Engineer: The target is a DinB-like domain-containing protein from Flavobacterium: MKTALQENIVNTFKKLNDSLSSFSESELNTVPFEGSWTAAQVIRHLITGCSGYPEMFAGKTEKTIRKPDEKIKDIEALFYDFDIRMEAPEFLIPSNKEYNKNSLTLALLKIEEELLTVSETHDLTLTYLDFELPGFGKFTFYEWINFALIHITRHLRQLDSISKIVQKQ

The starting binder is a nanobody: EVQLVESGGGLVQPGGSLRLSCAASGFTLSRYFMSWVRQAPGKGLEWIGRIDFFGDTDYNPSLKSLVTISRDNSKNTLYLQMNSLRAEDTATYYCARERPAGFGLDYWGQGTTVTVSS

Co-folded model of the target and the binder:
């Protein structure tokens, strides 16, 4: 269970880093069409949404009565249906600025290291009590790590689309 | 106990500059994304920007040329530098700690009031 999750963390971040690496600095910061985020902005959005897991995992927990992976399918449905609700909350909207490729790479490495560390050092079957996603109830630590990976996977499709547009230019 | 205390507000003339401070206690400021938010009289909350673990910042696009967020980790203190202030920048300014994974703001200061008037 932990080994398979750790492989998923590594594989997901490899895909994300490969995507980031494939853009030049200029391409990374090119708006592909009016109203779209740049690839840099998408990656910054993911950095925001996937940060802080060590602090989360230091929070309050309880033993889980249900299957500890039960809500994974609900998380998948959230992100695959999220296309109708593409507008992020205001504070999750990335800046209208250029981002540095090396800085984004360093932040992704930090997040991957953090996720791997907490996956190794915590009982992932515990339910995290200090926050819940409205409408979904409380997640286990296993579900929260998968939340991050599913979020990244959703945006990998977006990054592929951006790549095809900006690299034709 | 988590606490955030803003200071440095006051009366300033249009075109002036002001630096606000936010002293954090009960947690290590650099372990969280931190935000500044403001509320003009009779208006809703307006997010100003944030600073991440590495010191990289994101700003509300309408404000990005007017503000700079920084921090001093040795003092556990967050700063907001504001330049070229206008009457519409009159507001109460809050610092706030971001929840992990970008799910909003969990602890807020009491705010410091900035009045821009000639």
């Amino acid at each position: 269970m932990k080994t398979a999750l750790q492989e998923n963390i590594v594989n997901t971040f490899k895909k994300l880093n490969d995507s980031l690496s494939s853009f030049s600095e200029s391409e990374l910061n090119t708006v592909p069409f009016e109203g779209s985020w740049t690839a840099a902005q998408v990656i910054r959005h993911l950095i925001t949404g996937c940060s802080g897991y060590p602090e989360m995992f230091a929070g309050k927990t309880e033993k889980t009565i249900r299957k500890p992976d039960e809500k994974i399918k609900d998380i998948e449905a959230l992100f695959y249906d999220f296309d109708i609700r593409m507008e992020a909350p205001e504070f999750l909207i990335p800046s209208n600025k250029e981002y540095n490729k090396n800085s984004l790479t360093l932040a992704l490495l930090k997040i991957e290291e953090e996720l791997l560390t907490v996956s190794e050092t915590h009982d992932l079957t515990l339910t995290y009590l200090d926050f819940e996603l409205p409408g979904f109830g409380k997640f286990t630590f296993y579900e929260w790590i998968n939340f991050a990976l599913i979020h990244i996977t959703r945006h990998l499709r977006q990054l592929d689309s951006i790549s095809k547009i900006v690299q034709k230019q | 106990e988590v606490q955030l205390v803003e200071s440095g507000g006051g009366l300033v003339q249009p075109g002036g500059s002001l630096r606000l401070s936010c002293a954090a206690s009960g947690f290590t400021l650099s372990r969280y994304f931190m935000s500044w938010v403001r509320q003009a009289p009779g208006k809703g909350l307006e997010w100003i920007g944030r600073i991440d673990f590495f010191g990289d910042t994101d700003y509300n696009p309408s404000l990005k040329s007017l503000v700079t967020i920084s921090r001093d980790n040795s003092k556990n203190t967050l700063y907001l530098q504001m330049n070229s202030l206008r009457a519409e920048d009159t507001a109460t300014y809050y610092c706030a700690r971001e929840r992990p994974a970008g799910f909003g703001l969990d602890y807020w200061g009491q705010g410091t009031t900035v009045t821009v008037s000639s």

Where do they meet?

Analyst: The site is largely helical. The target offers charged side chains, including Arg44, Glu55 and Lys97, and hydrophobic ones, including Phe91, Phe131 and Trp144. All three binder CDR loops and some framework residues touch it. Numbering is sequential along each chain, not an antibody scheme. Every structure and binding effect here is computed, not measured.

Engineer: The first step changes Arg99 to Leu in CDR3, where arginine rests against target Phe131. What happens?

Analyst: It is predicted to be damaging. No reliable pose emerges, so the cause is unclear, but a hydrophobic neighbour apparently does not make leucine a good substitute.

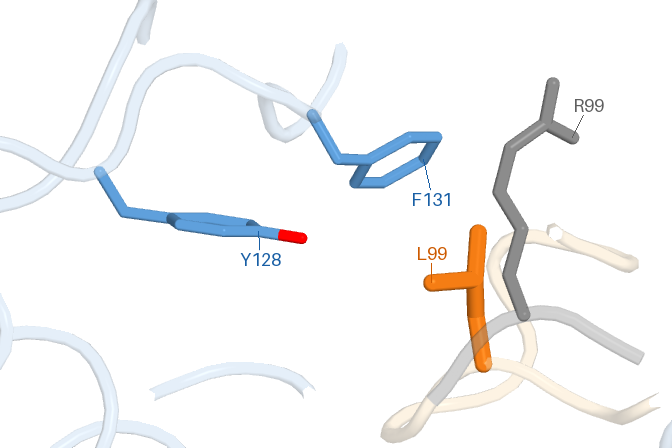
Arg99 to Leu, with the old side chain gray, the new one orange, and target Tyr128 and Phe131 blue. The close-ups each come from a single predicted structure, whose polar contacts are dashed; the discussion ignores those that don't recur across predictions.

Engineer: What about Phe54 to His in CDR2 with Ala101 to Phe in CDR3? Phe54 touches target Leu106, Ala107 and Lys110, while Ala101 shares a backbone hydrogen bond with target Ser51.

Analyst: The pair is predicted to be damaging. The binder's placement becomes uncertain. Bulk at 101 might disturb the backbone pairing, but either change could be responsible.

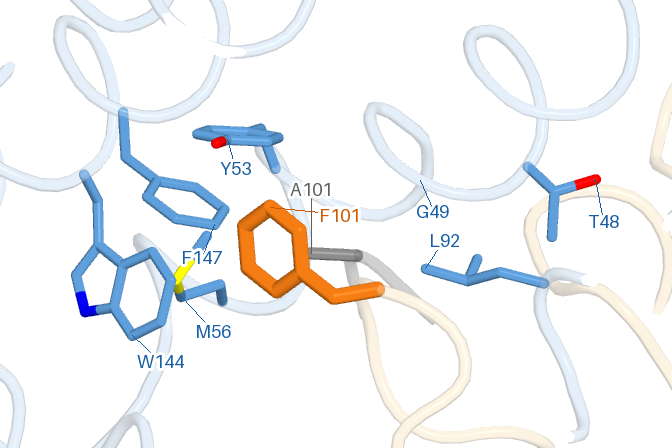
Ala101 to Phe, near target Tyr53, Met56 and Trp144.

Engineer: And Phe54 to Tyr alone, on that same patch?

Analyst: This is predicted to be tolerated, leaving the start as the running best. Tyrosine keeps target Ala107 and Lys110 but loses Leu106. Binder Phe53 also loses target Lys110, and binder Asp56 its salt bridge to target Lys97, suggesting some slack here.

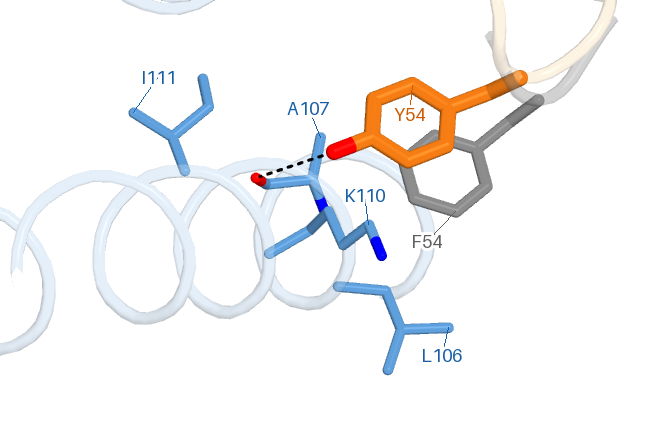
Phe54 to Tyr, beside target Leu106, Ala107 and Lys110.

Engineer: Suppose Phe54 to Tyr comes with Arg50 to Lys. That CDR2 arginine lies against target Phe91 and hydrogen-bonds to its backbone.

Analyst: Together they are predicted to be tolerated, with no gain, so neither is kept. Lysine preserves the hydrogen bond and adds one to target Thr48, perhaps offsetting the lost packing. Tyr54 sits as before, and binder Pro61 leaves target Asn96.

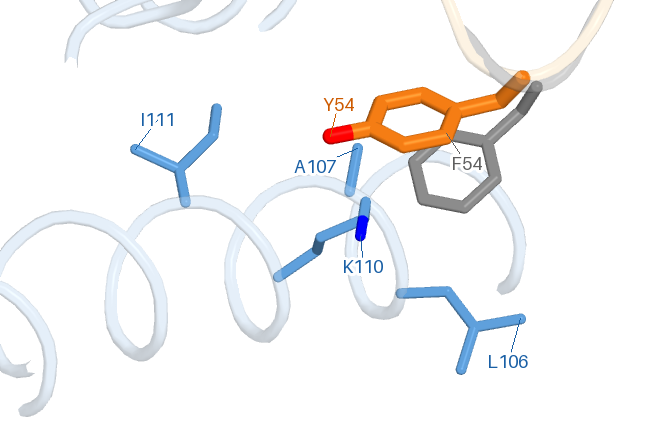
Phe54 to Tyr, with target Leu106, Ala107, Lys110 and Ile111.

Engineer: How about Asp52 to Phe with Gly102 to His? Asp52 in CDR2 forms a salt bridge with target Arg44, and Gly102 in CDR3 grazes target Thr48, Phe91 and Leu92.

Analyst: That step is predicted to be damaging, and yields no dependable pose. Lost charge pairing and added bulk are both plausible causes.

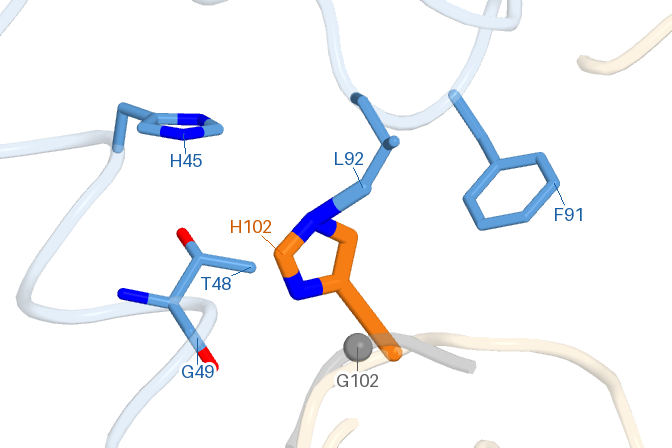
Gly102 to His, near target Thr48, Phe91 and Leu92.

Engineer: Take Arg31 to Lys in CDR1 with Asp52 to Glu. The originals form salt bridges with target Glu55 and Arg44, respectively.

Analyst: This combination is predicted to be damaging, with the pose unresolved. Both charges are preserved, so side-chain geometry probably matters in at least one position.

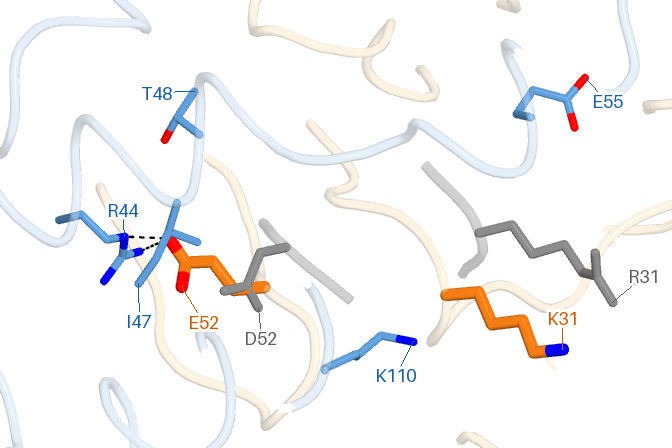
Asp52 to Glu and Arg31 to Lys, with target Arg44 and Glu55.

Engineer: What does Phe54 to Arg do, where the ring meets target Leu106, Ala107 and Lys110?

Analyst: It is predicted to be advantageous and becomes the running best. Arginine lies against Leu106 and Ala107, plausibly through its hydrocarbon stem. The Lys110 contact disappears, as does the bridge from binder Asp56 to target Lys97, so the contacts do not explain the gain.

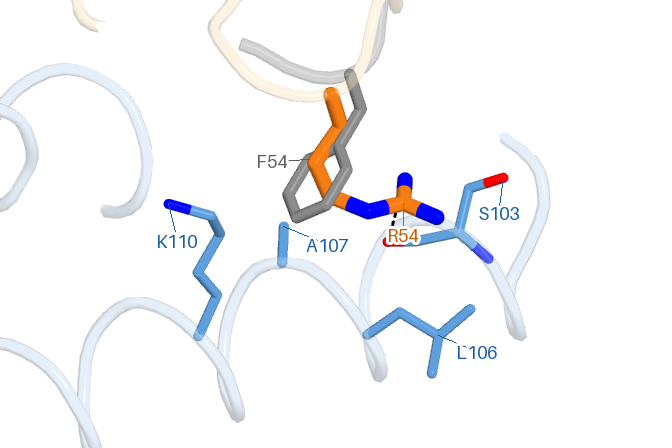
Phe54 to Arg, beside target Ser103, Leu106, Ala107 and Lys110.

Engineer: On that design come Asp56 to Glu in CDR2 and Phe103 to Leu in CDR3. Asp56 now only brushes target Arg44 and Ser103. Phe103 contacts target Met86, Phe131, Leu133, Trp144 and Phe147.

Analyst: The pair is predicted to be advantageous, and both carry forward. Glu56 lies against target Arg44 and bridges to Lys97, probably helped by its extra length, while Leu103 retains target Phe131 and Trp144. Binder Tyr59, Asn60 and Ala101 gain contacts with target Ser95, Glu90 and Tyr53, respectively. Binder Asp52 loses its packing against Arg44 but keeps the salt bridge. Neither change can take the credit alone.

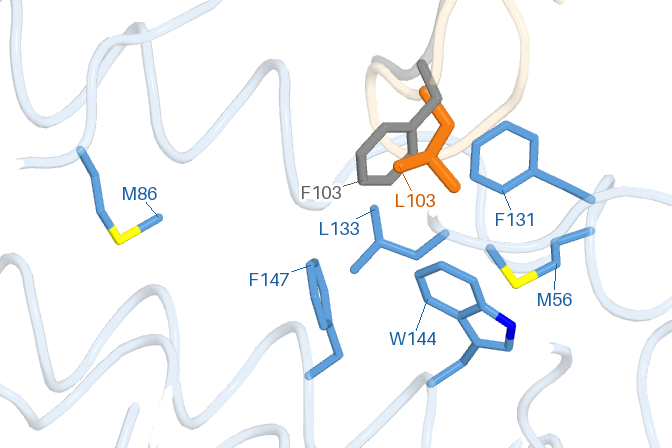
Phe103 to Leu, among target Phe131, Leu133, Trp144 and Phe147.

Engineer: Next is Gly102 to Trp. The glycine lightly touches target Thr48, Gly49, Phe91 and Leu92.

Analyst: Tryptophan is predicted to be severely damaging. No convincing complex forms, possibly because there is little room for a side chain or the loop needs glycine's flexibility.

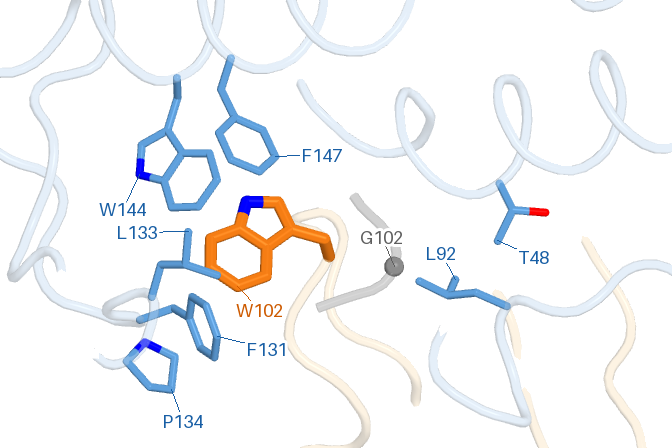
Gly102 to Trp, laid onto the earlier design's pose, near target Thr48, Leu92 and Trp144.

Engineer: And Asp52 to Gln, at the salt bridge with target Arg44?

Analyst: That is predicted to be strongly damaging, leaving no trustworthy pose. A neutral amide likely cannot replace the charge pairing.

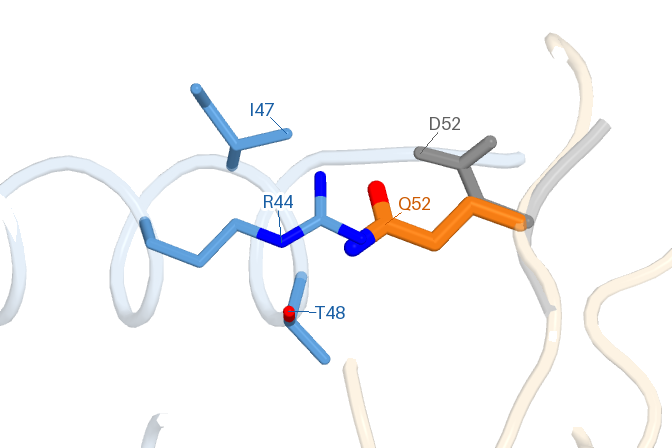
Asp52 to Gln, overlaid on the earlier design's pose, with target Arg44, Ile47 and Thr48.

Engineer: What about Phe53 to Pro in CDR2? The ring rests on target Ser51.

Analyst: Proline is predicted to be advantageous and joins the running best. It makes no lasting target contact, but binder Glu56 gains packing against target Tyr99. Proline restricts the backbone, so it may favor a useful loop shape.

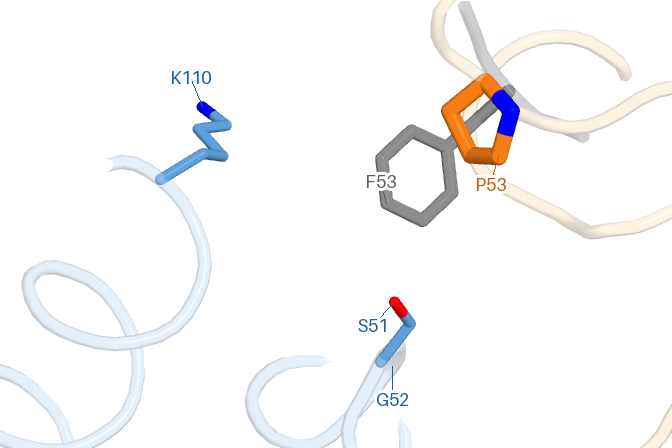
Phe53 to Pro, near target Ser51, Gly52 and Lys110.

Engineer: Now Phe33 to Tyr with Arg50 to Gln. Phe33 in CDR1 covers target Thr48 and Ser51, and Arg50 still holds target Phe91.

Analyst: These are predicted to be highly damaging together, and the binder cannot be placed reliably. The added hydroxyl might crowd the target, or glutamine might miss the backbone that arginine and lysine both reach.

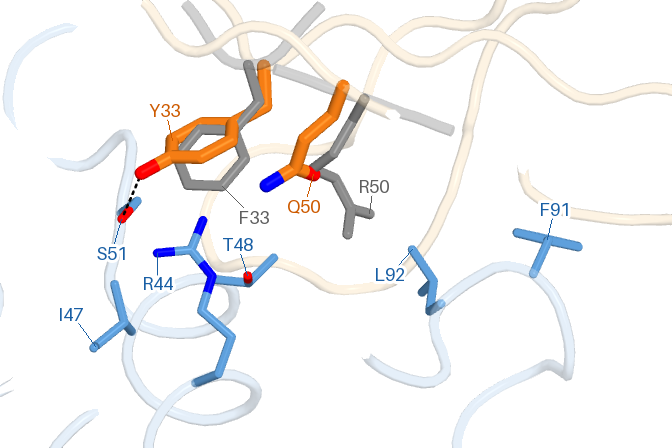
Phe33 to Tyr and Arg50 to Gln, with target Thr48, Ser51 and Phe91.

Engineer: How does Asp52 to Glu fare with Glu98 to Thr? Asp52 pairs with target Arg44, and Glu98 in CDR3 skims target Phe91.

Analyst: The step is predicted to be severely damaging. Glu52 keeps the salt bridge, and Thr98 has no steady contact. Binder Asp58 gains a hydrogen bond to target Ser95, but binder Arg50 loses its packing against target Phe91 and sits near target Arg44. Repulsion between those arginines may contribute, though neither change is isolated.

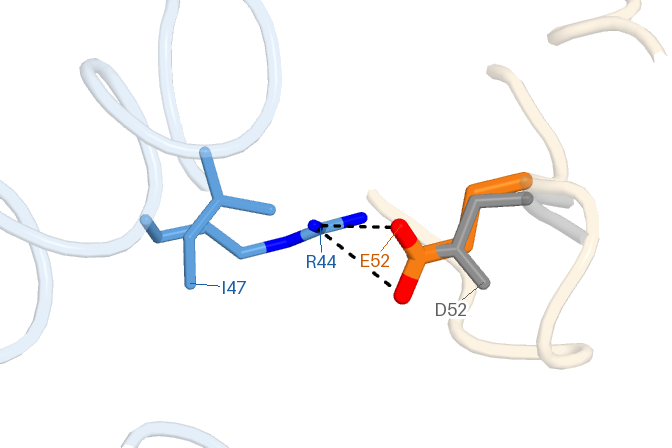
Asp52 to Glu, beside target Arg44 and Ile47.

Engineer: Consider Glu56 to Ala. The glutamate touches target Arg44 and Tyr99 and bridges to Lys97.

Analyst: Alanine is predicted to be strongly damaging. No clear pose remains, plausibly because a methyl group supplies neither the charge nor the reach.

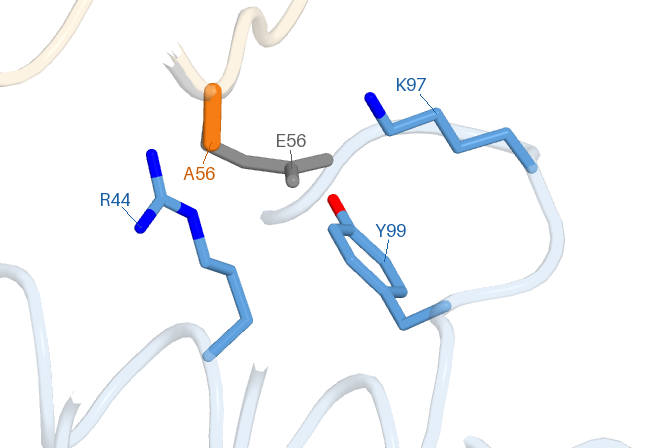
Glu56 to Ala, placed on the earlier design's pose, with target Arg44, Lys97 and Tyr99.

Engineer: What of Asp52 to Tyr, again at the bridge to target Arg44?

Analyst: It is predicted to be highly damaging, with no credible placement. As with glutamine, losing the charge is a likely cause, and the ring may add crowding.

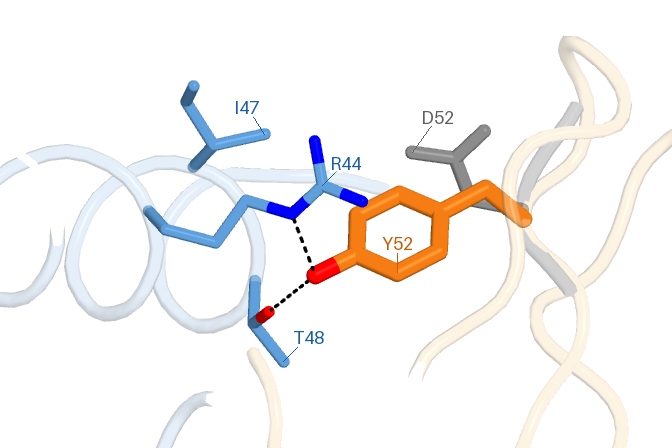
Asp52 to Tyr, near target Arg44, Ile47 and Thr48.

Engineer: And Arg31 to Leu with Glu56 to Trp? Arg31 pairs with target Glu55, while Glu56 engages target Arg44, Lys97 and Tyr99.

Analyst: This pair is predicted to be damaging. Leu31 hardly reaches Glu55, Trp56 lies against target Arg44, Ser103 and Leu104, and binder Arg54 loses target Leu106. The new packing probably fails to repay the lost salt bridges.

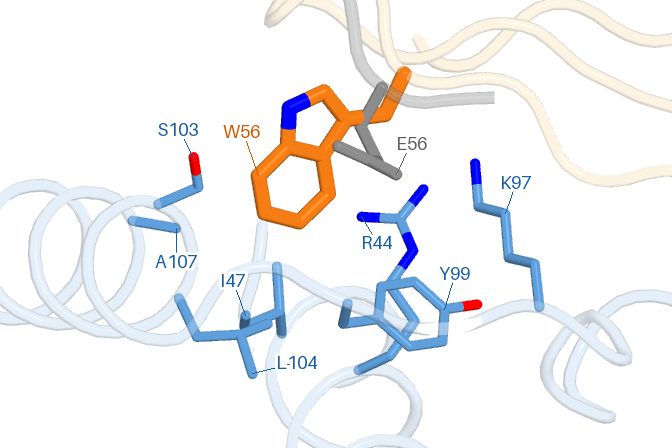
Glu56 to Trp, among target Arg44, Lys97, Ser103 and Leu104.

Engineer: Which design is best overall?

Analyst: The one carrying Phe53 to Pro, Phe54 to Arg, Asp56 to Glu and Phe103 to Leu. The set is predicted to be strongly advantageous over the start, with a confidently modelled interface. Its sequence is: EVQLVESGGGLVQPGGSLRLSCAASGFTLSRYFMSWVRQAPGKGLEWIGRIDPRGETDYNPSLKSLVTISRDNSKNTLYLQMNSLRAEDTATYYCARERPAGLGLDYWGQGTTVTVSS

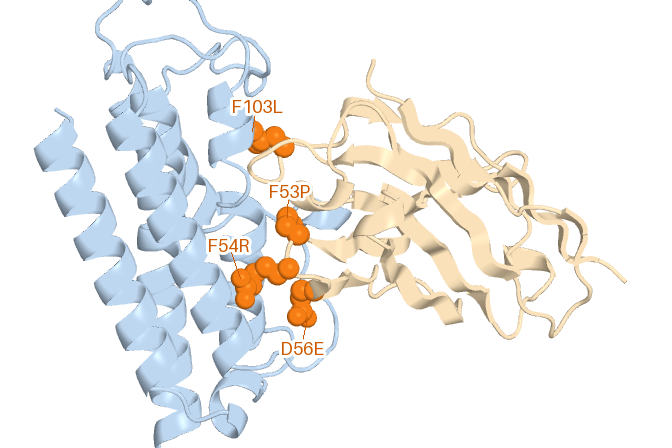
The final complex, with the target pale blue, the binder pale orange and the changed side chains as orange spheres.

Engineer: What does this target want from a binder?

Analyst: The predictions favor acidic CDR2 residues facing the target's basic ones: Asp52 and Asp58 at target Arg44, and Glu56 at target Lys97. In the same loop they prefer proline at 53 and arginine at 54, and accept arginine or lysine at 50 as a donor to the backbone of target Phe91.

In CDR1, Arg31 pairs with target Glu55 and Phe33 covers target Thr48 and Ser51. In CDR3, the predictions favor keeping Arg99 and Gly102, and leucine at 103 suffices against target Phe131 and Trp144.

They disfavor neutral replacements for Asp52, alanine at 56, leucine at 99 and tryptophan at 102. Glutamate at 52 and bulk at 101 also look risky, though that evidence comes only from paired changes.